Biochemist: Which surface of the target does this binder cover? The target is a glutathione transferase from Pseudomonadota, possibly just one domain, and the design is an 88-residue minibinder.

Target sequence: MFEWMYLARDNHLSIKTYMYSNTASSDKMKRSEEVMADYRKNQTFDKALLEFHERFNSNEGFSEQDVIDATSVIDACFEKMDERLKDHKWLAGDDFSLADIAWVPQLIVLKVANYPFENYKHLEAWKNEIIKRPSFKSAILDWLPAMGK

Starting binder: MKLTEEELKLILFLFVDFLVDDNIMNKNLSSKQFFELFNGIAKLIDEGIKDEKEKEKVKKNFEEFKKEFIKKSPKEILELIYKHIEKQ

Predicted structure:
């Protein structure tokens, strides 16, 4: 159970790197220098997230190697999850749990970034079962216009 | 089915980090939209909890936390969420 939740947390910045580099909206995600200066002043809670935004908004941005490394991390996570889901309906066993819910935001952003989920057929089936849930629609899809298109 | 406060904060962090802090999700949510998003997250979390006592405890915690959003701007609400997540 905890293993899958920590996997989602520990790799969230690699998933953001992939999404920020592989979405048509990448330019809209850039912050003006004024906005970024304010963010630096106020983001005292998560140094890694601050560093992520500093790199994305720098003149260099994310390098090709940064994206390759992020993709490798995502692929490794999904290979492990796909193998788990081969014999289990949900990440933690027979019941939908917080382990599955911890992955919901990342599934959304990777779907927006056109990640090739078809490479992992058990994981893709699991993802499709999650997005069928009325609670997913009411919690996520109704509030995120970019996801509905 | 060990549910800790830390795991709930982790889920809240992931939802806020990807859905609210990211520009691709139309980051300019109104205070009303924040309330509705939190209601949806709470409903989804409730489905992941089998123990009825834990379900009710989590519902009460979300309702108490939402009371702190009253008369706050979306930016102030986001800062409040980050402070809540950091506090162990």

Structural biologist: A mostly helical one. The binder's first helix runs from a hydrophobic patch around target Met5, Leu98 and Ile101 toward the more polar His12, Lys16 and Tyr20. Its second helix lies against target Phe96 and Trp143, and its fourth reaches target Phe45. All the structures and outcomes here come from computed models assessed at the interface, not from measurements.

Biochemist: Call the best design so far the parent. How does the first round, p.Lys2Phe/p.Phe13Arg/p.Asn23Asp/p.Gly48Leu, compare with it?

Structural biologist: It scores far below. Binder position 13 trades packing against target His12 for a salt bridge to Asp46, while positions 2 and 23 have no lasting contact. In helix 2, Gly48 only grazes target Phe96, Ser97, Leu98 and Ile101, and leucine presses against them all. Crowding there is plausible, though the mutation isn't isolated.

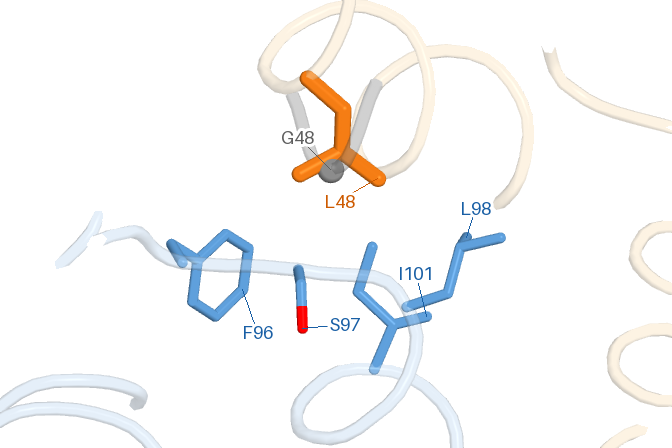
Binder p.Gly48Leu, with the old residue in gray, the new in orange, and target Phe96, Ser97, Leu98 and Ile101 in blue. Throughout, dashed lines are the polar contacts of just the one model drawn; a bond that most other predictions lack is treated as absent in the text.

Biochemist: What about p.Leu10Glu alone?

Structural biologist: Predicted affinity falls. Leu10, in the binder's first helix, lies against target Met5, Tyr6 and Arg9. Glutamate forms a salt bridge with Arg9 but lets go of the other two, which suggests that the charge pair doesn't repay the lost hydrophobic packing.

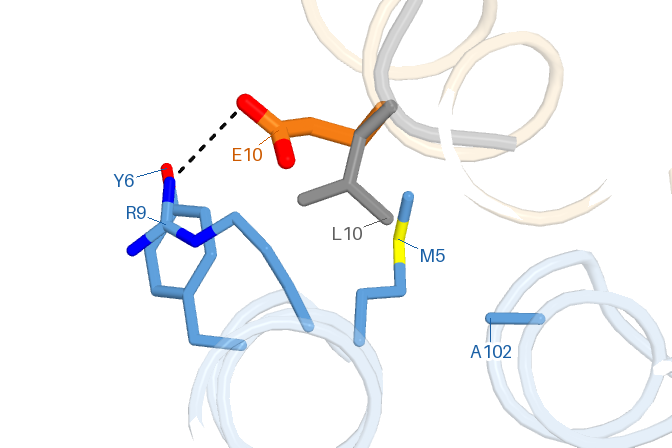
Binder p.Leu10Glu beside target Met5, Tyr6 and Arg9.

Biochemist: And p.Phe18Thr?

Structural biologist: That scores above the parent and replaces it. In helix 1, Phe18 sits among target His12, Ile15, Lys16, Pro105, Gln106 and Val109. Threonine keeps the Pro105 and Val109 contacts and hydrogen-bonds to Gln106, although binder Asp17 loses its salt bridge to target Lys16. I infer that this partly polar site is poorly suited to a bulky ring.

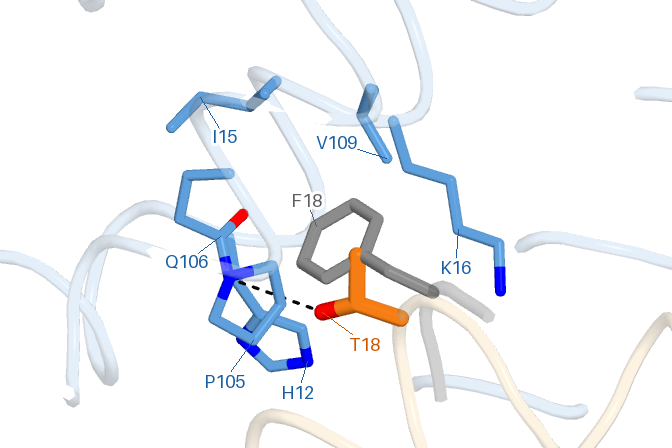
Binder p.Phe18Thr among target His12, Lys16, Pro105, Gln106 and Val109.

Biochemist: With Thr18 in place, what does p.Phe15His/p.Asp17Phe/p.Phe34Ile/p.Gly40Phe do?

Structural biologist: Predicted affinity falls steeply, and the binder can't be placed reliably. In the parent, Phe15 rests on target Val104 and Pro105, Asp17 hydrogen-bonds to target His12, and Gly40 skims target Ala139, while binder Phe34 has no stable partner. Added polarity, a lost hydrogen bond or extra bulk could each be responsible.

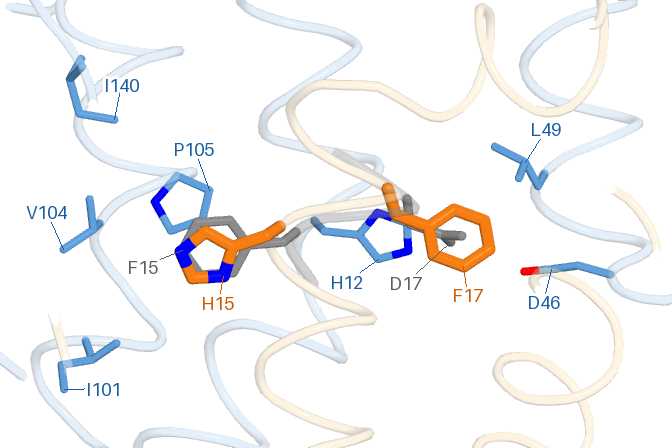
Binder p.Asp17Phe and p.Phe15His with target His12, Leu49, Val104 and Pro105.

Biochemist: How does p.Glu7Leu/p.Leu8Ile/p.Thr18Glu fare?

Structural biologist: Predicted affinity rises, so all three helix 1 mutations carry forward. Leu7 meets target Phe2, Met5 and Leu98 just as glutamate does, but is probably a better match for those oily side chains. Ile8 brushes target Leu98. Glu18 gives up the hydrogen bond to target Gln106 and lies against it and His12, Pro105 and Val109. No single mutation can be credited.

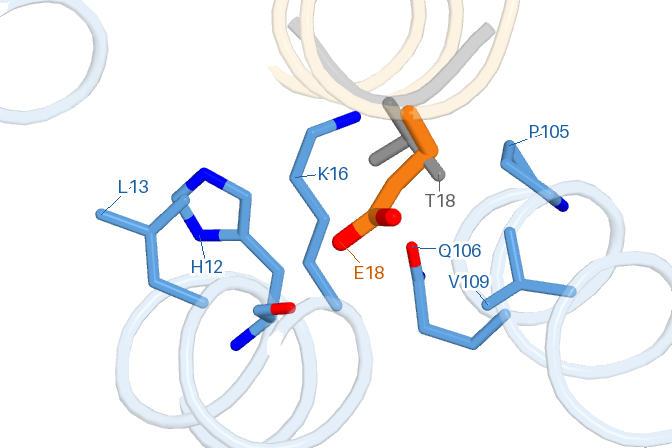
Binder p.Thr18Glu near target His12, Pro105, Gln106 and Val109.

Biochemist: What happens with p.Phe15His/p.Asp17Ala/p.Glu18Phe/p.Lys50Asp?

Structural biologist: It scores far below the new parent, with no trustworthy bound arrangement. Besides altering three interface residues in helix 1, it reverses the charge of the binder's loop residue Lys50, which pairs with target Asp95 in the parent. Repulsion is conceivable, but there are no new contacts to check it against.

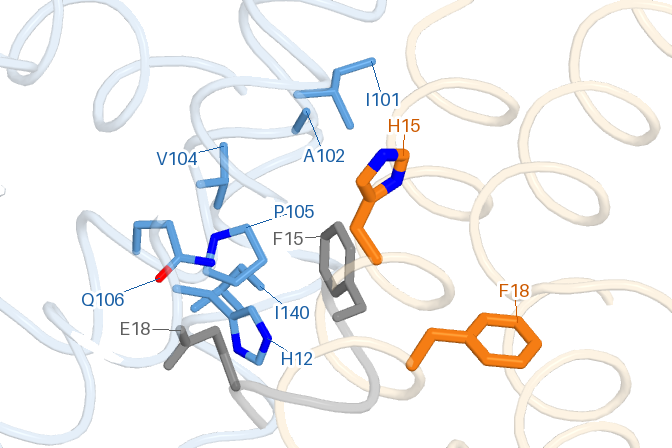
Binder p.Phe15His and p.Glu18Phe with target His12, Val104, Pro105 and Ile140.

Biochemist: And the round with p.Leu7Asp/p.Asn23Phe/p.Lys27Glu?

Structural biologist: It comes out about level, and the parent stays. Asp7 loses target Phe2 and scarcely reaches Met5 and Leu98. Farther along helix 1, Phe23 keeps asparagine's contact with target Met147 and adds Trp143 and Ala146, while binder position 27 remains unengaged. A loss at one end may offset a gain at the other.

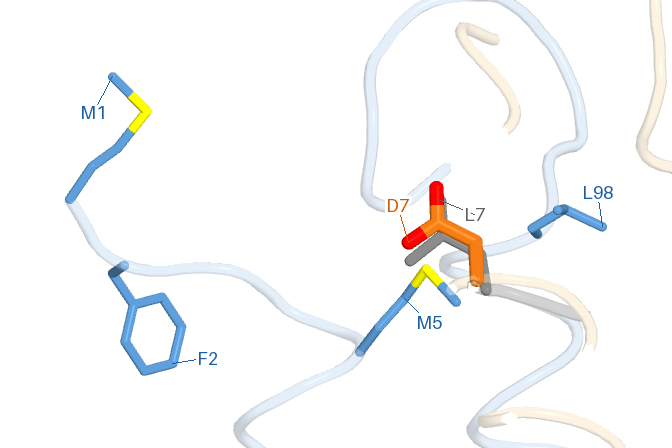
Binder p.Leu7Asp beside target Phe2, Met5 and Leu98.

Biochemist: What of p.Asn23His/p.Lys27Arg/p.Gly48Ile/p.Glu79Tyr?

Structural biologist: There is a large fall in predicted affinity. Binder Gly48 makes a backbone-to-backbone hydrogen bond with target Leu98, and isoleucine puts a branched side chain into that close approach. As with leucine, I suspect too little room. The other mutations cloud the picture: His23 hydrogen-bonds to the backbone of target Met147, Arg27 grazes target Lys28, and Tyr79 leaves target Phe45 for Tyr39, Asn42 and Gln43.

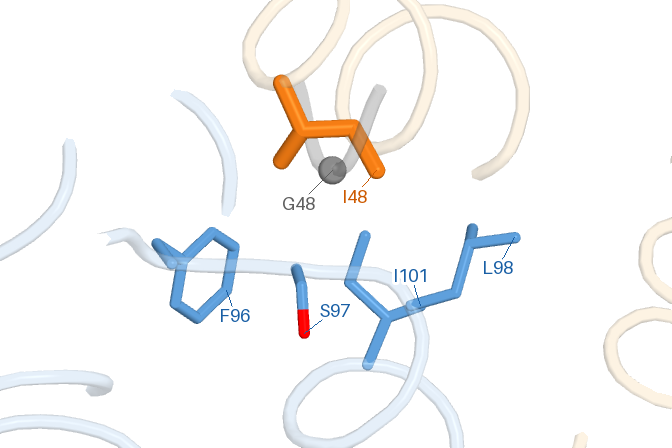
Binder p.Gly48Ile with target Phe96, Ser97, Leu98 and Ile101.

Biochemist: Where does p.Phe13Arg/p.Phe34Ala/p.Lys83Trp/p.Glu86Val land?

Structural biologist: It scores above the parent and takes its place. Where Phe13 leans on target His12, Arg13 reaches a target loop, forming a salt bridge with Asp46 and a hydrogen bond to the Phe45 backbone. In helix 4, Trp83 offers that same Phe45 a broader face than lysine does. Binder Ala34 and Val86 make no persistent contact. A better grip on the loop is the likely explanation, though the contributions can't be separated.

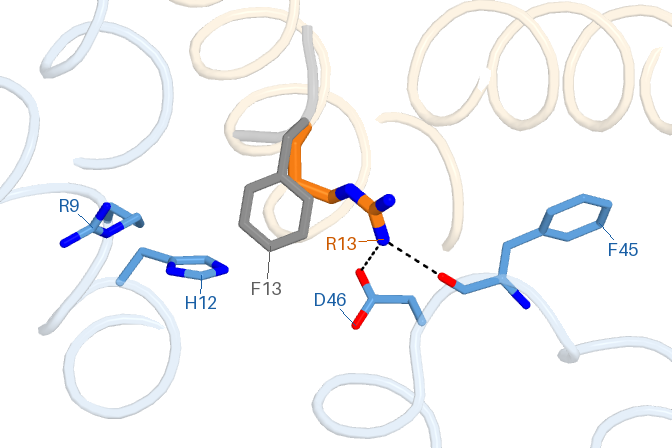
Binder p.Phe13Arg near target Arg9, His12, Phe45 and Asp46.

Biochemist: What does p.Asn28Phe do on that background?

Structural biologist: Predicted affinity falls sharply. This binder loop position goes from skimming target Ala146 to resting on it, which hardly explains the result. Elsewhere, binder Arg13 and Asp17 lose their hydrogen bonds to target Phe45 and His12, so the ring may disturb how helix 1 sits.

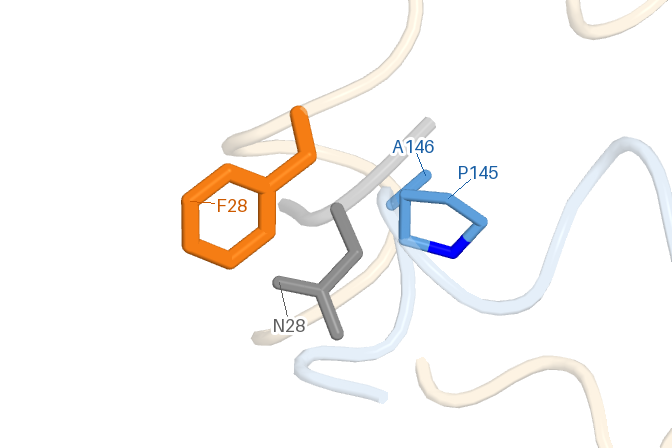
Binder p.Asn28Phe beside target Pro145 and Ala146.

Biochemist: And p.Leu7Glu/p.Arg13Lys/p.Asp21Glu/p.Leu44Phe?

Structural biologist: That one scores below the parent. Glu7 loses target Leu98, and Lys13 keeps the salt bridge to target Asp46 without the backbone hydrogen bond. In helix 2, Phe44 exchanges target Ile101 and Ser135 for Phe136 and Ile140. Glu21 gains a salt bridge to target Arg31, apparently not enough to compensate.

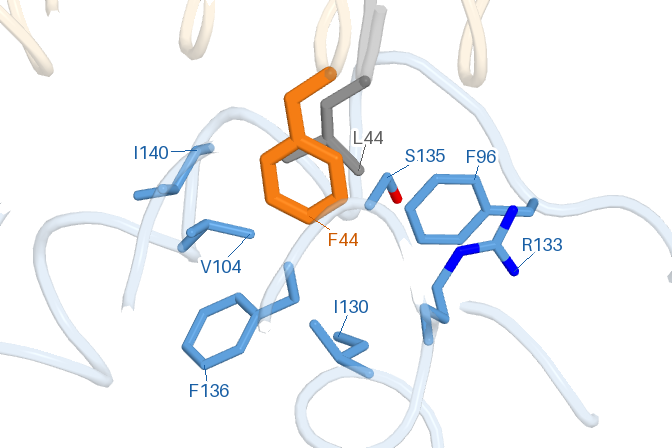
Binder p.Leu44Phe among target Phe96, Val104, Phe136 and Ile140.

Biochemist: How about p.Asp17Gly/p.Glu18Asp/p.Met25Ile/p.Phe35Ile?

Structural biologist: It scores far lower. Gly17 has no side chain to meet target His12 and Leu49, and glycine tends to destabilize helices. The shorter Asp18 gains polar bonds to target His12, Lys16 and Gln106 but leaves Pro105 and Val109. Ile25 moves from target Tyr39 to Trp143, and binder position 35 stays clear. The new polar bonds seem not to cover the losses.

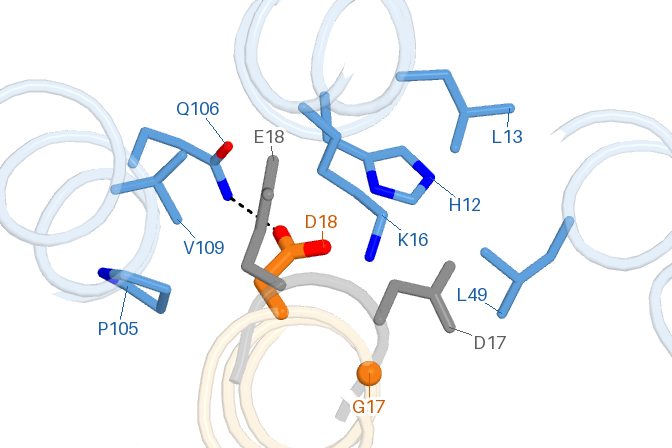
Binder p.Glu18Asp and p.Asp17Gly with target His12, Lys16, Leu49 and Gln106.

Biochemist: What comes of p.Arg13Lys/p.Glu18Phe/p.Asn23Ser/p.Trp83Lys?

Structural biologist: A steep fall in predicted affinity. Phe18 regains its broad contacts between target His12 and Val109, but the earlier threonine comparison already counts against that ring. Lys13 again misses the backbone of target Phe45, Lys83 offers Phe45 no aromatic partner, and Ser23 loses a light touch around target Met147. Several of these may add up.

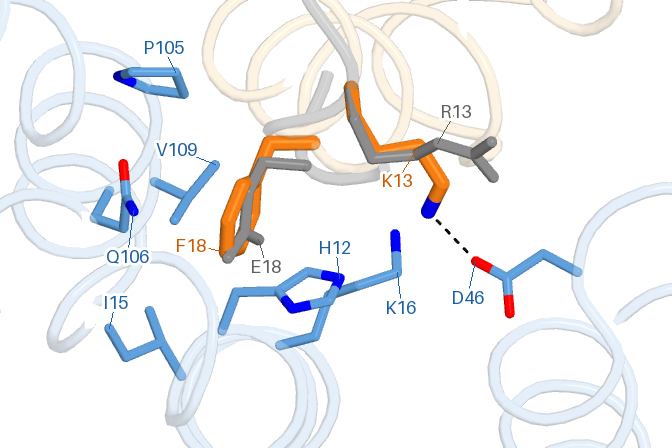
Binder p.Glu18Phe and p.Arg13Lys with target His12, Lys16, Asp46 and Pro105.

Biochemist: And p.Phe15His/p.Gln33Glu/p.Trp83Lys?

Structural biologist: The variant scores far below the parent and sits differently on the target. His15 keeps target Pro105 but swaps Val104 and Ile140 for Ile101 and Ala102. Glu33 loses target Trp143, and Lys83 loses target Phe45. Histidine may be too polar for this hydrophobic site, consistent with its other appearances, though it never comes alone.

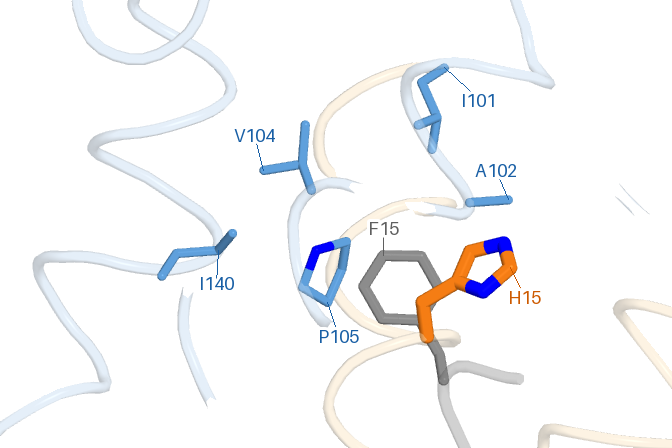
Binder p.Phe15His among target Ile101, Ala102, Val104, Pro105 and Ile140.

Biochemist: What is the result for p.Ile11Arg/p.Phe15Ile/p.Ile45Val/p.Lys50Ser?

Structural biologist: Predicted affinity falls a long way. Binder Ile11 nestles among target Met5, Leu98, Ile101 and Ala102. Arginine finds the Ile101 backbone but abandons Met5 and Leu98, and its charge is probably costly there. The smaller Ile15 retains only target Pro105, and Ser50 loses the salt bridge to target Asp95. Binder Val45 keeps the same glancing contacts as isoleucine.

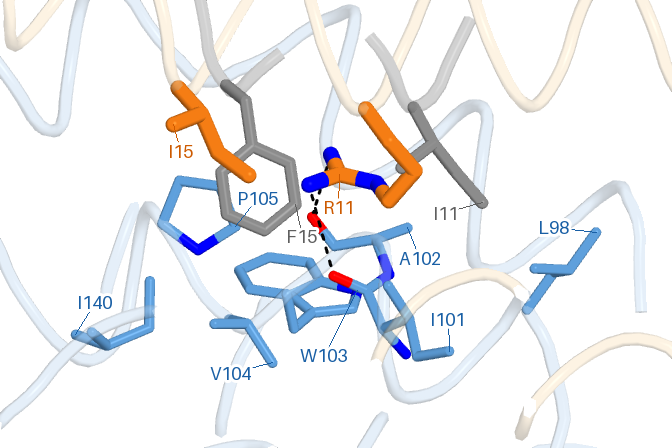
Binder p.Ile11Arg and p.Phe15Ile with target Leu98, Ile101, Ala102 and Pro105.

Biochemist: How does p.Glu18Gln/p.Asp22Asn/p.Gln33Val/p.Glu47Asn compare?

Structural biologist: It scores much lower, and its position on the target is uncertain. Three acids become neutral amides. In the parent, Asp22 pairs with target Lys16 and Glu47 with target Arg133, so losing those salt bridges is a reasonable suspect. The changes to binder Glu18 and to Gln33, which lies on target Trp143, could also matter.

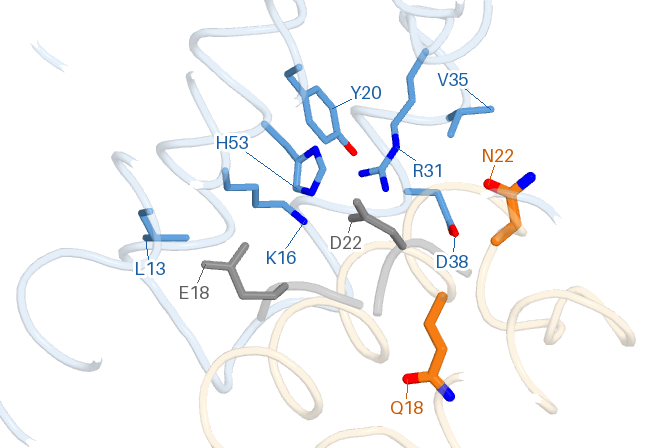
Binder p.Glu18Gln and p.Asp22Asn, overlaid on the parent's pose, near target Lys16, Tyr20 and His53.

Biochemist: And p.Leu10Tyr/p.Asp17Val/p.Asp22Ile?

Structural biologist: Here predicted affinity falls heavily. Tyr10 holds only target Arg9, losing Met5 and Tyr6. Val17 still touches target His12 but can't hydrogen-bond through its side chain. Ile22 gives up bonds to target Lys16, Tyr20 and His53 for contact with Met19, Met29 and Met147. Nonpolar packing looks like a poor substitute along this polar stretch.

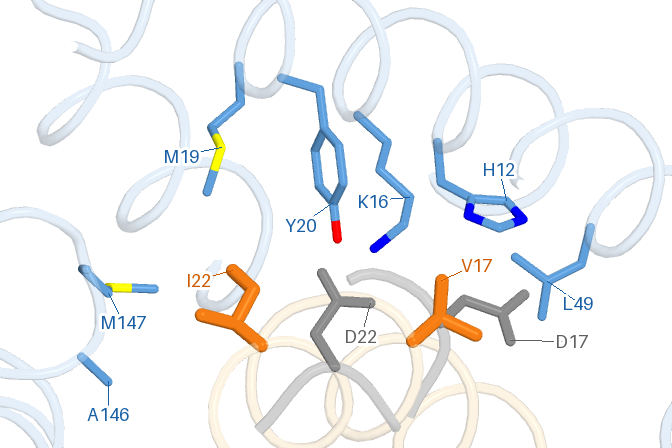
Binder p.Asp17Val and p.Asp22Ile with target His12, Lys16, Met19 and Tyr20.

Biochemist: What about p.Arg13Lys/p.Asp17Phe/p.Gly40Phe?

Structural biologist: That scores far below the parent. Lys13 and Phe17 lose the hydrogen bonds to target Phe45 and His12. Phe40 adds packing on target Val104, Ser135, Phe136, Ala139 and Ile140, but binder Phe15 loses Ile140 and binder Glu47 loses its bond to Ser135. The added ring may displace existing contacts.

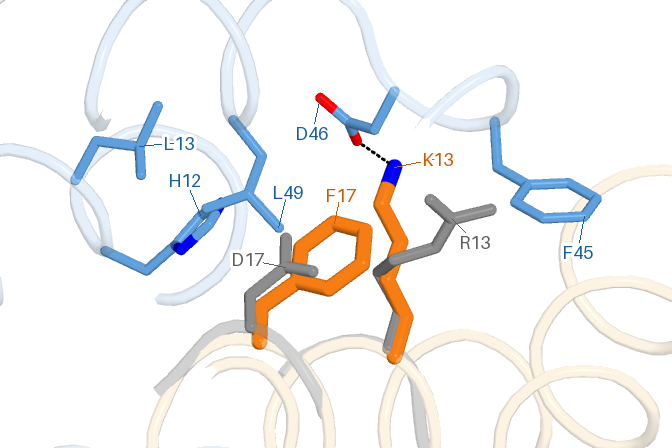
Binder p.Asp17Phe and p.Arg13Lys near target His12, Phe45, Asp46 and Leu49.

Biochemist: And p.Leu10Phe/p.Asp17Asn/p.Glu36Gln/p.Glu47Arg?

Structural biologist: Predicted affinity falls greatly, and no dependable complex emerges. Judging from the parent, Arg47 would face target Arg133 with a like charge in place of a salt bridge. The other mutations alter the binder's partners for target Met5, His12 and Trp143, so the cause remains open.

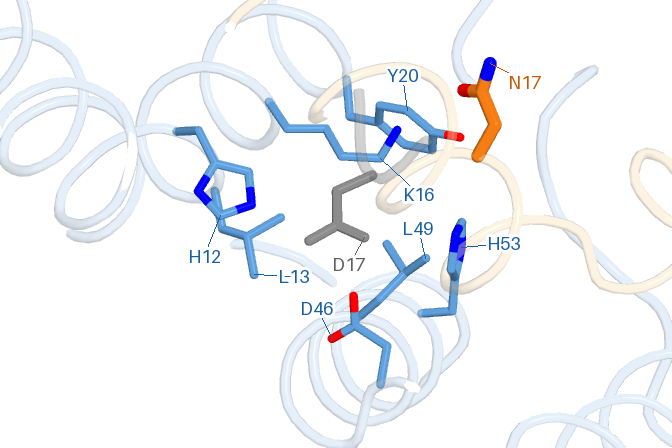
Binder p.Asp17Asn, overlaid on the parent's pose, near target His12, Lys16, Asp46 and Leu49.

Biochemist: Which design is best overall?

Structural biologist: The parent from round nine, which differs from the start by p.Glu7Leu/p.Leu8Ile/p.Phe13Arg/p.Phe18Glu/p.Phe34Ala/p.Lys83Trp/p.Glu86Val. It scores far above the starting binder, and its interface is predicted with confidence.

Its sequence: MKLTEELIKLILRLFVDELVDDNIMNKNLSSKQAFELFNGIAKLIDEGIKDEKEKEKVKKNFEEFKKEFIKKSPKEILELIYWHIVKQ

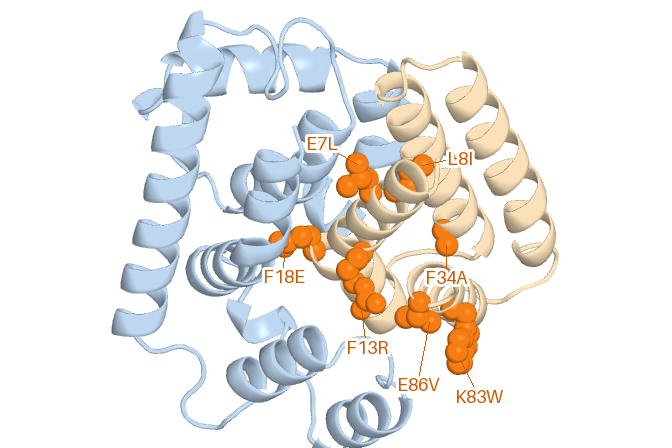
The whole complex, with the target pale blue, the binder pale orange and the side chains that differ from the start as orange spheres.

Biochemist: So what does this target want from a binder?

Structural biologist: The predictions favor a first helix with two kinds of chemistry. Hydrophobic Leu7, Leu10, Ile11, Leu14 and Phe15 cover the target from Phe2 and Met5 across to Pro105 and Ile140. Charged residues handle the polar part: Arg13 for target Asp46 and the Phe45 backbone, Asp17 for target His12, and Asp22 for target Lys16, Tyr20 and His53. At binder position 18, they favor threonine or glutamate over phenylalanine.

Beyond that helix, the best design keeps Leu44 against target Phe96 and Ile101, pairs Glu47 and Lys50 with target Arg133 and Asp95, and sets aromatic Tyr82 and Trp83 on target Phe45.

The predictions disfavor bulk at binder Gly40 and Gly48, phenylalanine at 28, charge at 10 or 11, histidine at 15, and removal of the acids at 17, 22 and 47. Only positions 10, 18 and 28 are tested singly, so the other preferences are inferred from grouped mutations and modelled contacts.